# A minibinder at the surface of a Knr4/Smi1-like domain

The starting design was a 71-residue minibinder with three helices, set against a Knr4/Smi1-like domain-containing protein from Flavobacteriales. Its third helix lay across a surface made mostly of loops, with its first helix alongside. All structures and binding effects here were computed, and none was measured.

Target sequence: MIDFEIENKLITSDELHEFEVKTGISLPQDYKEHMLKYNGGSPLSYDLYFGEPDEGILLSGFKSIKYGTSLVEQKDYLPPKYLSIGYTETGYLAMSLDEKEYGNIFIYYSEAELALLAPSFTEFLEGLVDYPDLFL

Starting binder sequence: MAEVLHMLRKYARPEILRASSELGLKDFEKNRKRLVEEFTKKWVEKLGEKYADVVRRFIKFHIDQFFKRNQ

Structure prediction before any mutation:
């Protein structure tokens, strides 16, 4: 079970709905549940990896809808219908809003070649494993 | 990319953590910024400008986490 800390002011369900209306975006329900609880947020653990630690992706945190690093200010080199939702140790996380792979989670870097990580936000979170770093 | 990540995790991360530990938390924002700039320059030079954004994010991540953990 992964706990996040709220680094920004929480949003309301009305504010989340307003975002969807303004942008014309329909967000996956599991992602919206996370956003209502944390408005993005950073994990309490600093050592959450998706995949094997040697080559795995170390989660940094997620963007906010409002009151922080905003989803609205998408200036990445992503294809249409892909939303930049977060950050990792070395790159960025994107979520597909395209019907063919709706809700799929990808990693990308400065070049927007997307690599699939998980079929949904929930499965991305469930795939994270805590591997504490001993370099303290 | 896997090779770059391996180099950063095996060699850059221990170096960053050691340097952060030696400086401590005094003047946190100044020390954090200086370390990010110094290590980013060093590792971009070693790994190539192609990886500049990856290197900067990696270094910033570990320096920020060090100071956050030790507050």
């Amino acid at each position: 079970m992964i706990d996040f800390e709220i680094e920004n002011k929480l949003i309301t369900s009305d504010e989340l709905h307003e975002f969807e209306v303004k942008t014309g975006i329909s967000l996956p329900q599991d992602y919206k549940e996370h956003m209502l609880k944390y408005n993005g947020g950073s994990p309490l653990s600093y050592d959450l990896y998706f995949g094997e630690p040697d080559e795995g992706i170390l989660l940094s945190g997620f963007k906010s809808i409002k009151y922080g690093t905003s989803l609205v200010e998408q200036k990445d080199y992503l294809p249409p219908k892909y939303l930049s939702i977060g950050y990792t140790e070395t790159g960025y996380l994107a979520m597909s809003l395209d019907e063919k792979e709706y809700g799929n989670i990808f990693i990308y870097y400065s070049e927007a070649e997307l690599a699939l990580l998980a079929p949904s936000f929930t499965e991305f979170l469930e795939g994270l494993v805590d591997y504490p770093d001993l370099f303290l | 990319m896997a090779e770059v990540l391996h180099m950063l995790r095996k060699y850059a991360r221990p170096e960053i953590l050691r340097a952060s530990s030696e400086l401590g938390l005094k003047d946190f924002e100044k020390n954090r910024k200086r370390l990010v700039e110094e290590f980013t320059k060093k590792w971009v030079e070693k790994l190539g400008e192609k990886y500049a954004d990856v290197v900067r994010r990696f270094i910033k991540f570990h320096i920020d986490q060090f100071f956050k953990r030790n507050q």

Near the middle of the site, target E89 was surrounded by binder R9, F58, F61 and H62. To one side, binder M1, D53, V54 and R57 covered the patch around target T90, Y92, Y109 and S110. To the other, binder Q65, K68 and R69 gathered around target Y46, while binder R13 rested on target F135. Each mutant was made from, and compared with, the best design up to that point, called the parent.

## Helix 3 and its flanks

M1F/R57I/H62R changed three interface residues together. Binder M1, at the chain's start, had touched target Y109. On helix 3, R57 had lain against target Y87, T90, G91 and Y92, hydrogen bonding to the backbone of T88 and G91, and binder H62 had hydrogen bonded to target E89. The result was a large predicted loss. The mutant could not be placed reliably on the target. Isoleucine cannot replace arginine's hydrogen bonds, which may have contributed, but the substitutions could not be judged separately.

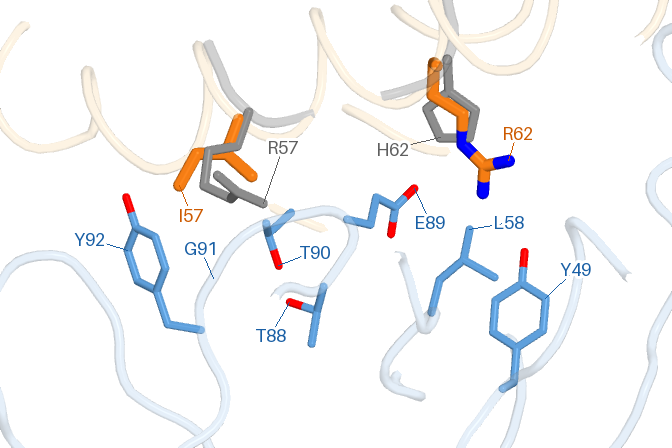
Binder R57I and H62R laid onto the parent's pose near target E89, T90, G91 and Y92, with old side chains in gray, new ones in orange and target residues in blue. The close-ups each come from a single predicted structure, whose polar contacts are dashed; only those that persist from model to model count as bonds in the text.

R57L/H62R/Q65K again replaced binder R57 and H62 along the target's E89 loop, together with Q65, which had leaned on target Y46. Predicted affinity fell sharply, and no dependable binding geometry emerged. This mutant shared H62R and an aliphatic residue at position 57 with the previous one, so either feature could have been responsible.

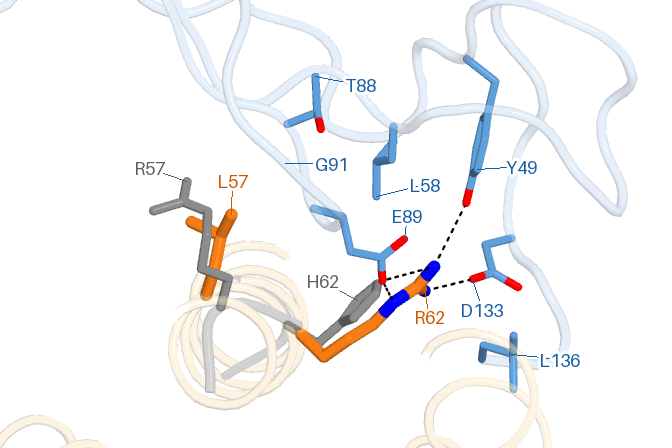
Binder R57L and H62R, shown with target L58, T88, E89 and G91.

In S20L/L25S/K68R, neither S20 on helix 1 nor L25 in the following loop had made steady contact with the target. Binder K68 had formed salt bridges with target E5 and E7 and touched Y46. The combination was computed to be unfavorable, though less severely than the earlier ones, and its placement was uncertain. Arginine kept the positive charge, so the cost may have come from its different shape or from the other substitutions disturbing the binder's fold.

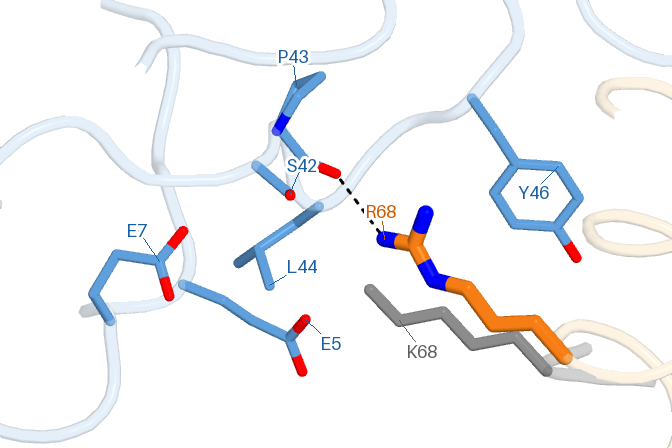
Binder K68R beside target E5, E7, L44 and Y46.

## The ring around target E89

H62K changed only the histidine that had touched and hydrogen bonded to target E89. This mutant was predicted to bind far more weakly. It had no well-defined pose from which to read a reason. Lysine is an ordinary partner for glutamate, but opposite charges were evidently not enough in this parent.

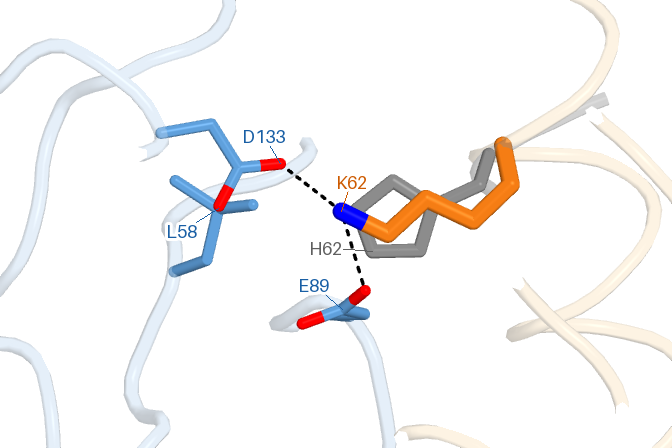
Binder H62K with target L58, E89 and D133.

R9T replaced the helix 1 arginine that had formed a salt bridge with target E89 and hydrogen bonds to the backbone of target D54 and G56. The predicted effect was strongly negative, with no trustworthy arrangement of the complex. Arginine's long side chain ends in a charged group that can donate hydrogen bonds in several directions. A short, neutral threonine probably could not link the two target loops in the same way.

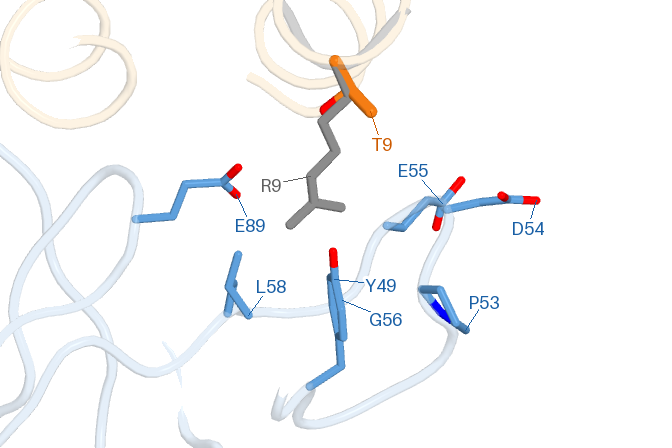
Binder R9T laid onto the parent's pose, near target D54, G56 and E89.

F61W enlarged the helix 3 ring that had sat against target L58, S60 and E89. A large predicted loss followed, and the binder's position was left unresolved. The likely explanation was that this spot fitted phenylalanine closely and could not accommodate the wider indole without shifting the helix.

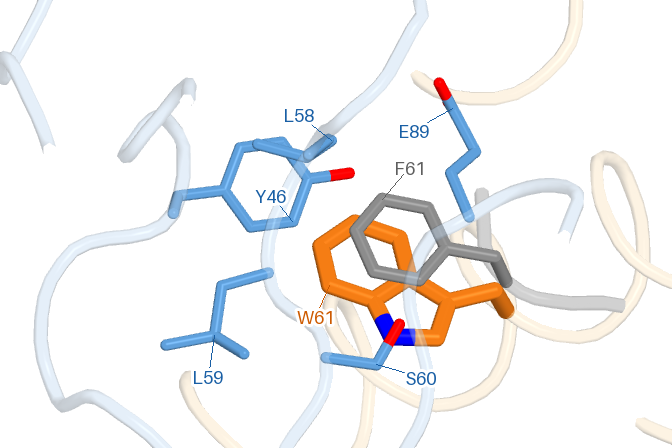
Binder F61W among target Y46, L58, S60 and E89.

## The patch around target T90

R57N shortened the arginine that had stretched over target Y87, T90, G91 and Y92 and bonded to the backbone of T88 and G91. Predicted affinity rose, and this mutant became the parent. Binder N57 sat against target T90 and hydrogen bonded to its backbone and to target Y92, while binder D53 gained a hydrogen bond to target S110. A compact amide can both donate and accept hydrogen bonds, and it may have matched these nearby groups with less flexibility to give up than arginine.

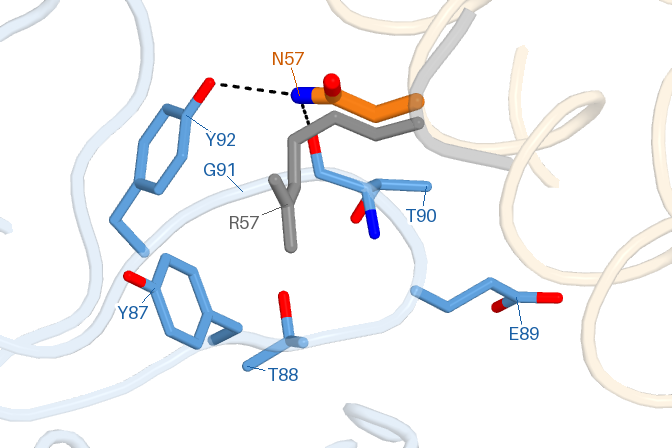
Binder R57N with target Y87, T88, T90, G91 and Y92.

L5I exchanged a helix 1 leucine, which had touched target E55, for its isomer. The substitution was computed to be favorable and was carried forward with R57N. Binder I5 now met target T90, and binder M1 picked up the contact with target Y109 seen in the starting design. Since size and hydrophobicity barely changed, the benefit probably came from shape: isoleucine branches closer to the backbone, which may have suited the surface beside T90.

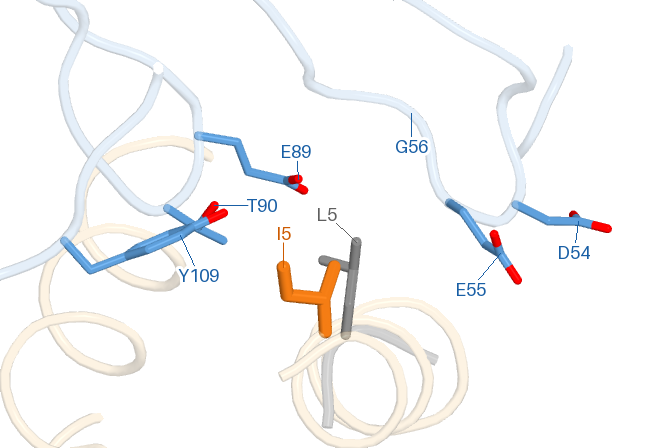
Binder L5I, shown with target E55, T90 and Y109.

## From target E89 toward Y46

F58N removed a helix 3 ring that had covered target E89 and T90, at a position whose backbone also hydrogen bonded to the backbone of E89. Predicted affinity fell steeply. No reliable pose remained to inspect. Asparagine offers much less nonpolar surface, so lost packing over the target loop was a plausible cause.

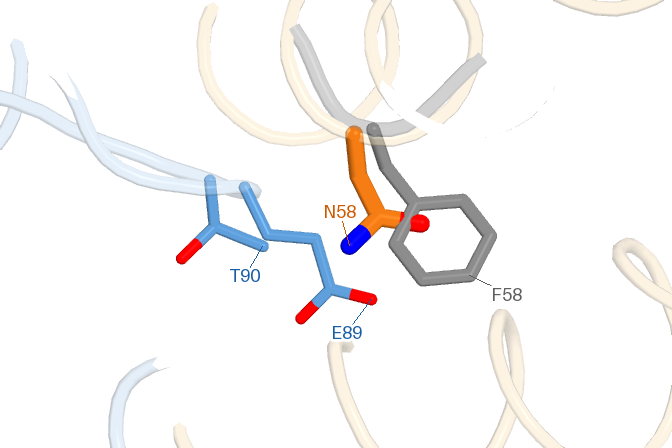
Binder F58N laid onto the parent's pose beside target E89 and T90.

F61K put a flexible, charged chain in place of the ring that had contacted target L58, S60 and E89. It was computed to be highly unfavorable, and the modelled complex was too uncertain to assign contacts. The nearby glutamate apparently did not make this a site for a cation. Together with F61W, the result suggested that both the size and the nonpolar face of phenylalanine mattered.

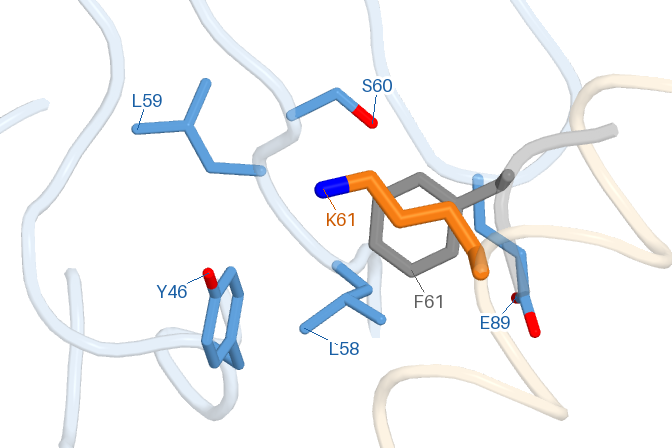
Binder F61K near target L58, S60 and E89.

R9K/Q65Y/R69Y altered the center and one end of the interface. Binder R9 had linked target E89 to the backbone of target P53, D54 and G56. Binder Q65 and R69 had both touched target Y46, with R69 also forming a salt bridge to target D47. The mutant was predicted to bind much more weakly and had no settled position on the target. Lysine lacks arginine's spread of hydrogen bond donors, and tyrosine cannot keep a salt bridge, but neither explanation was isolated.

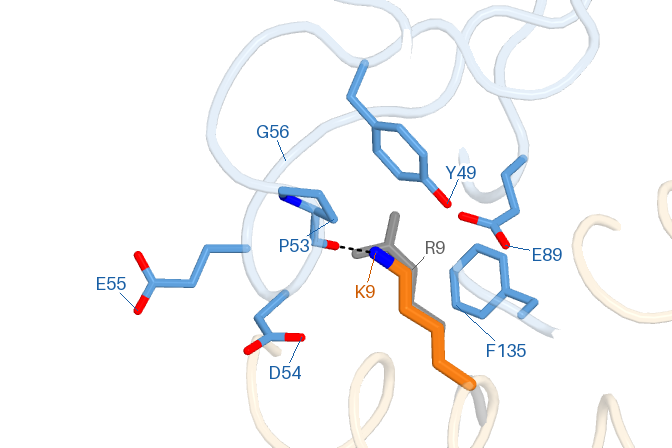
Binder R9K with target P53, D54, G56 and E89.

M7T/E37R/H62K combined substitutions on helices 1 and 2, where M7 and E37 had no steady target contact, with replacement of the histidine hydrogen bonded to target E89. The result was a predicted gain, and all three entered the parent. Binder K62 formed a salt bridge with target E89, while T7 and R37 stayed out of steady contact. Farther along helix 3, F61 reached target Y46, Q65 hydrogen bonded to target D47 and the Y46 backbone, and R69 lost its contact with Y46.

H62K alone had caused a large predicted loss in the starting design, so its effect appeared to depend on context. R57N and L5I may have seated the binder so that lysine could pair with the glutamate, or M7T and E37R may have helped indirectly. The gain could not be assigned to any one substitution.

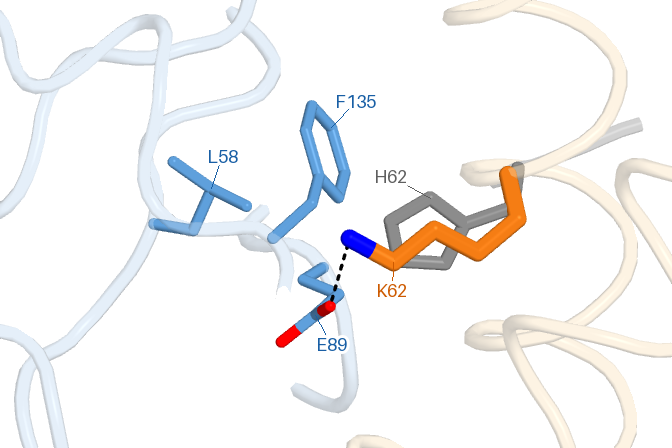
Binder H62K alongside target L58, E89 and F135.

## The rim at target F135 and the length of helix 3

R13L replaced the helix 1 arginine that had rested on target F135. Predicted affinity dropped by a wide margin. Binder L13 still touched F135, so the contacts did not explain the result. One possibility was that arginine's positive charge had helped near this acidic surface even without a steady salt bridge.

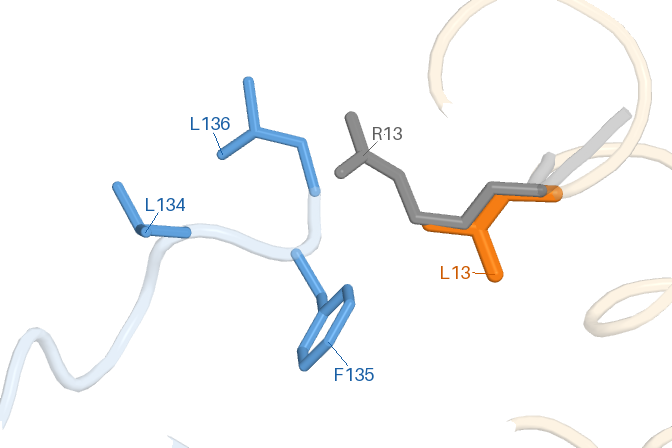
Binder R13L next to target L134, F135 and L136.

R9Q/F61Y/R69K made chemically modest changes at three sites. Binder R9 had held target E89 and the backbone of D54 and G56, and binder F61 had contacted target Y46, L58, S60 and E89. Binder R69 had paired with target D47 and touched F135. The predicted effect was negative and large, with no credible pose. Losing the charge at position 9 or adding a hydroxyl at position 61 would each fit the earlier results, although R69K could also have contributed.

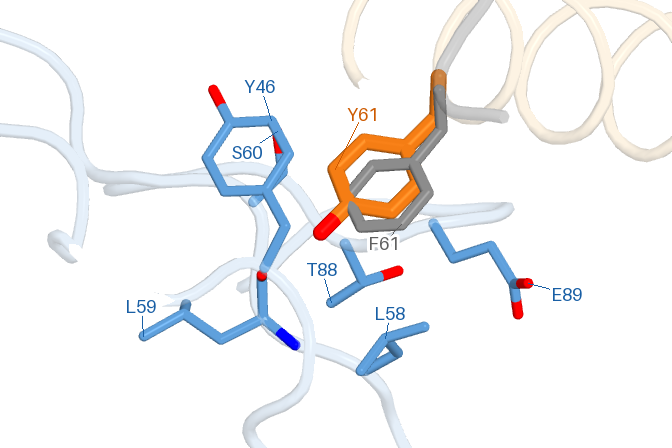
Binder F61Y laid onto the parent's pose among target Y46, L58, S60 and E89.

F58S put a small polar side chain where the ring had lain over target E89 and T90. This brought a large predicted loss. Binder S58 kept the backbone hydrogen bond and added another hydrogen bond to target E89, but the packing against E89 and T90 was gone. As with F58N, a polar group seemed unable to make up for the surface that phenylalanine buried.

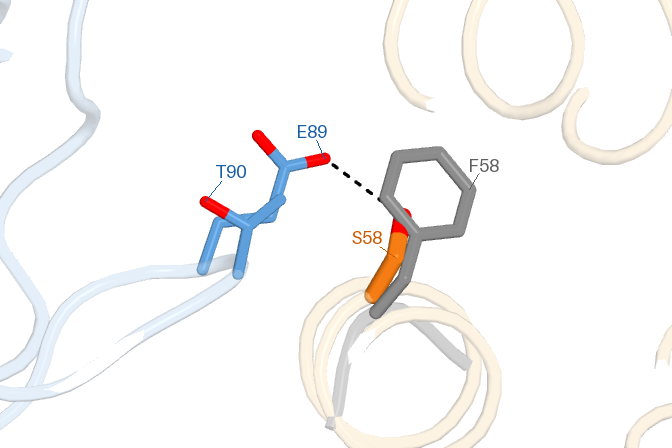
Binder F58S with target E89 and T90.

R13P/K68L/R69Y replaced three basic residues along the rim. Binder R13 and R69 had touched target F135, and R69 had also paired with target D47. Binder K68 had formed a salt bridge with target E5 while lying against L44 and Y46. The mutant was computed to be strongly unfavorable, and its orientation on the target was unclear. Proline may have distorted helix 1, and the loss of positive charge probably reduced attraction to the acidic rim, but these effects were not separated.

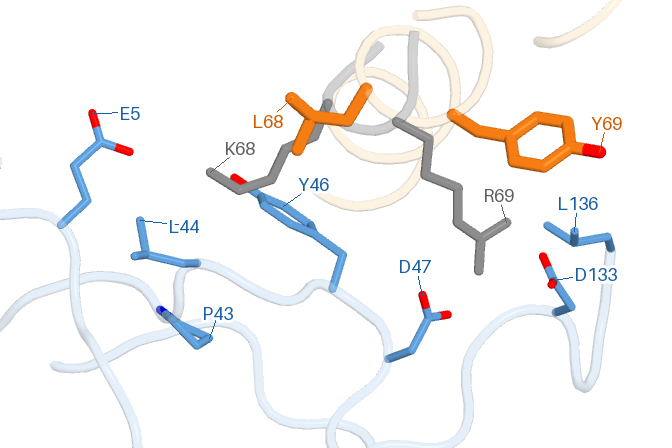
Binder K68L and R69Y near target E5, L44, Y46 and D47.

I59V trimmed one carbon from a helix 3 residue that had made no steady contact with the target. This mutant was predicted to bind more tightly, and the substitution was kept. Binder V59 had no steady target contact either, so the interface offered no direct explanation. A small adjustment in how the binder's helices packed together was possible.

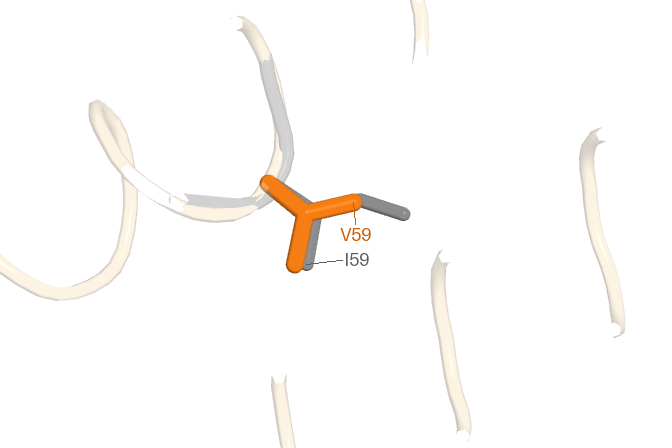
Binder I59V, with no target residue close enough to be drawn.

## The whole interface

The best design carried L5I/M7T/E37R/R57N/I59V/H62K and showed a large predicted gain over the starting design.

Final binder sequence: MAEVIHTLRKYARPEILRASSELGLKDFEKNRKRLVREFTKKWVEKLGEKYADVVRNFVKFKIDQFFKRNQ

Its interface was modelled with confidence. Binder R9 and K62 formed salt bridges with target E89, and binder F58 and F61 lay against that same glutamate. Binder I5 and V54 met target T90 and Y109, while binder D53 and N57 hydrogen bonded to target Y92. At the other end, binder F61, D64, Q65 and K68 surrounded target Y46.

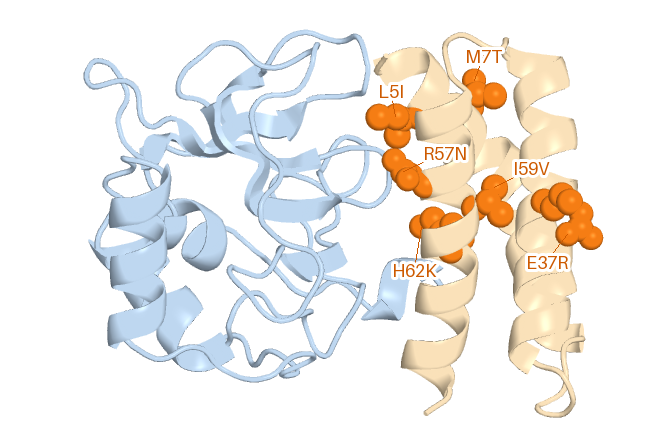
The final complex, with the target in pale blue, the binder in pale orange and the side chains that differ from the start as orange spheres.

## What the target surface favored

The predictions favored enclosing target E89 with both positive charge and aromatic packing, through arginine at binder position 9 and phenylalanine at 58 and 61. Lysine at 62 could add a salt bridge, but was favorable only in company with other substitutions. Around target T90, they preferred asparagine to arginine at binder position 57 and isoleucine to leucine at 5. Away from the interface, valine was preferred to isoleucine at 59.

At the rim, the predictions favored arginine at binder position 13, against target F135. They were also consistent with keeping binder Q65, K68 and R69 facing target Y46, E5 and D47, although those positions were changed only in combinations.

They argued against small polar residues at binder position 58, a bulkier ring or a charge at 61, and replacing the arginine at 9 or 13. A new hydrogen bond or a nearby opposite charge was not enough to offset removing a well-fitted ring.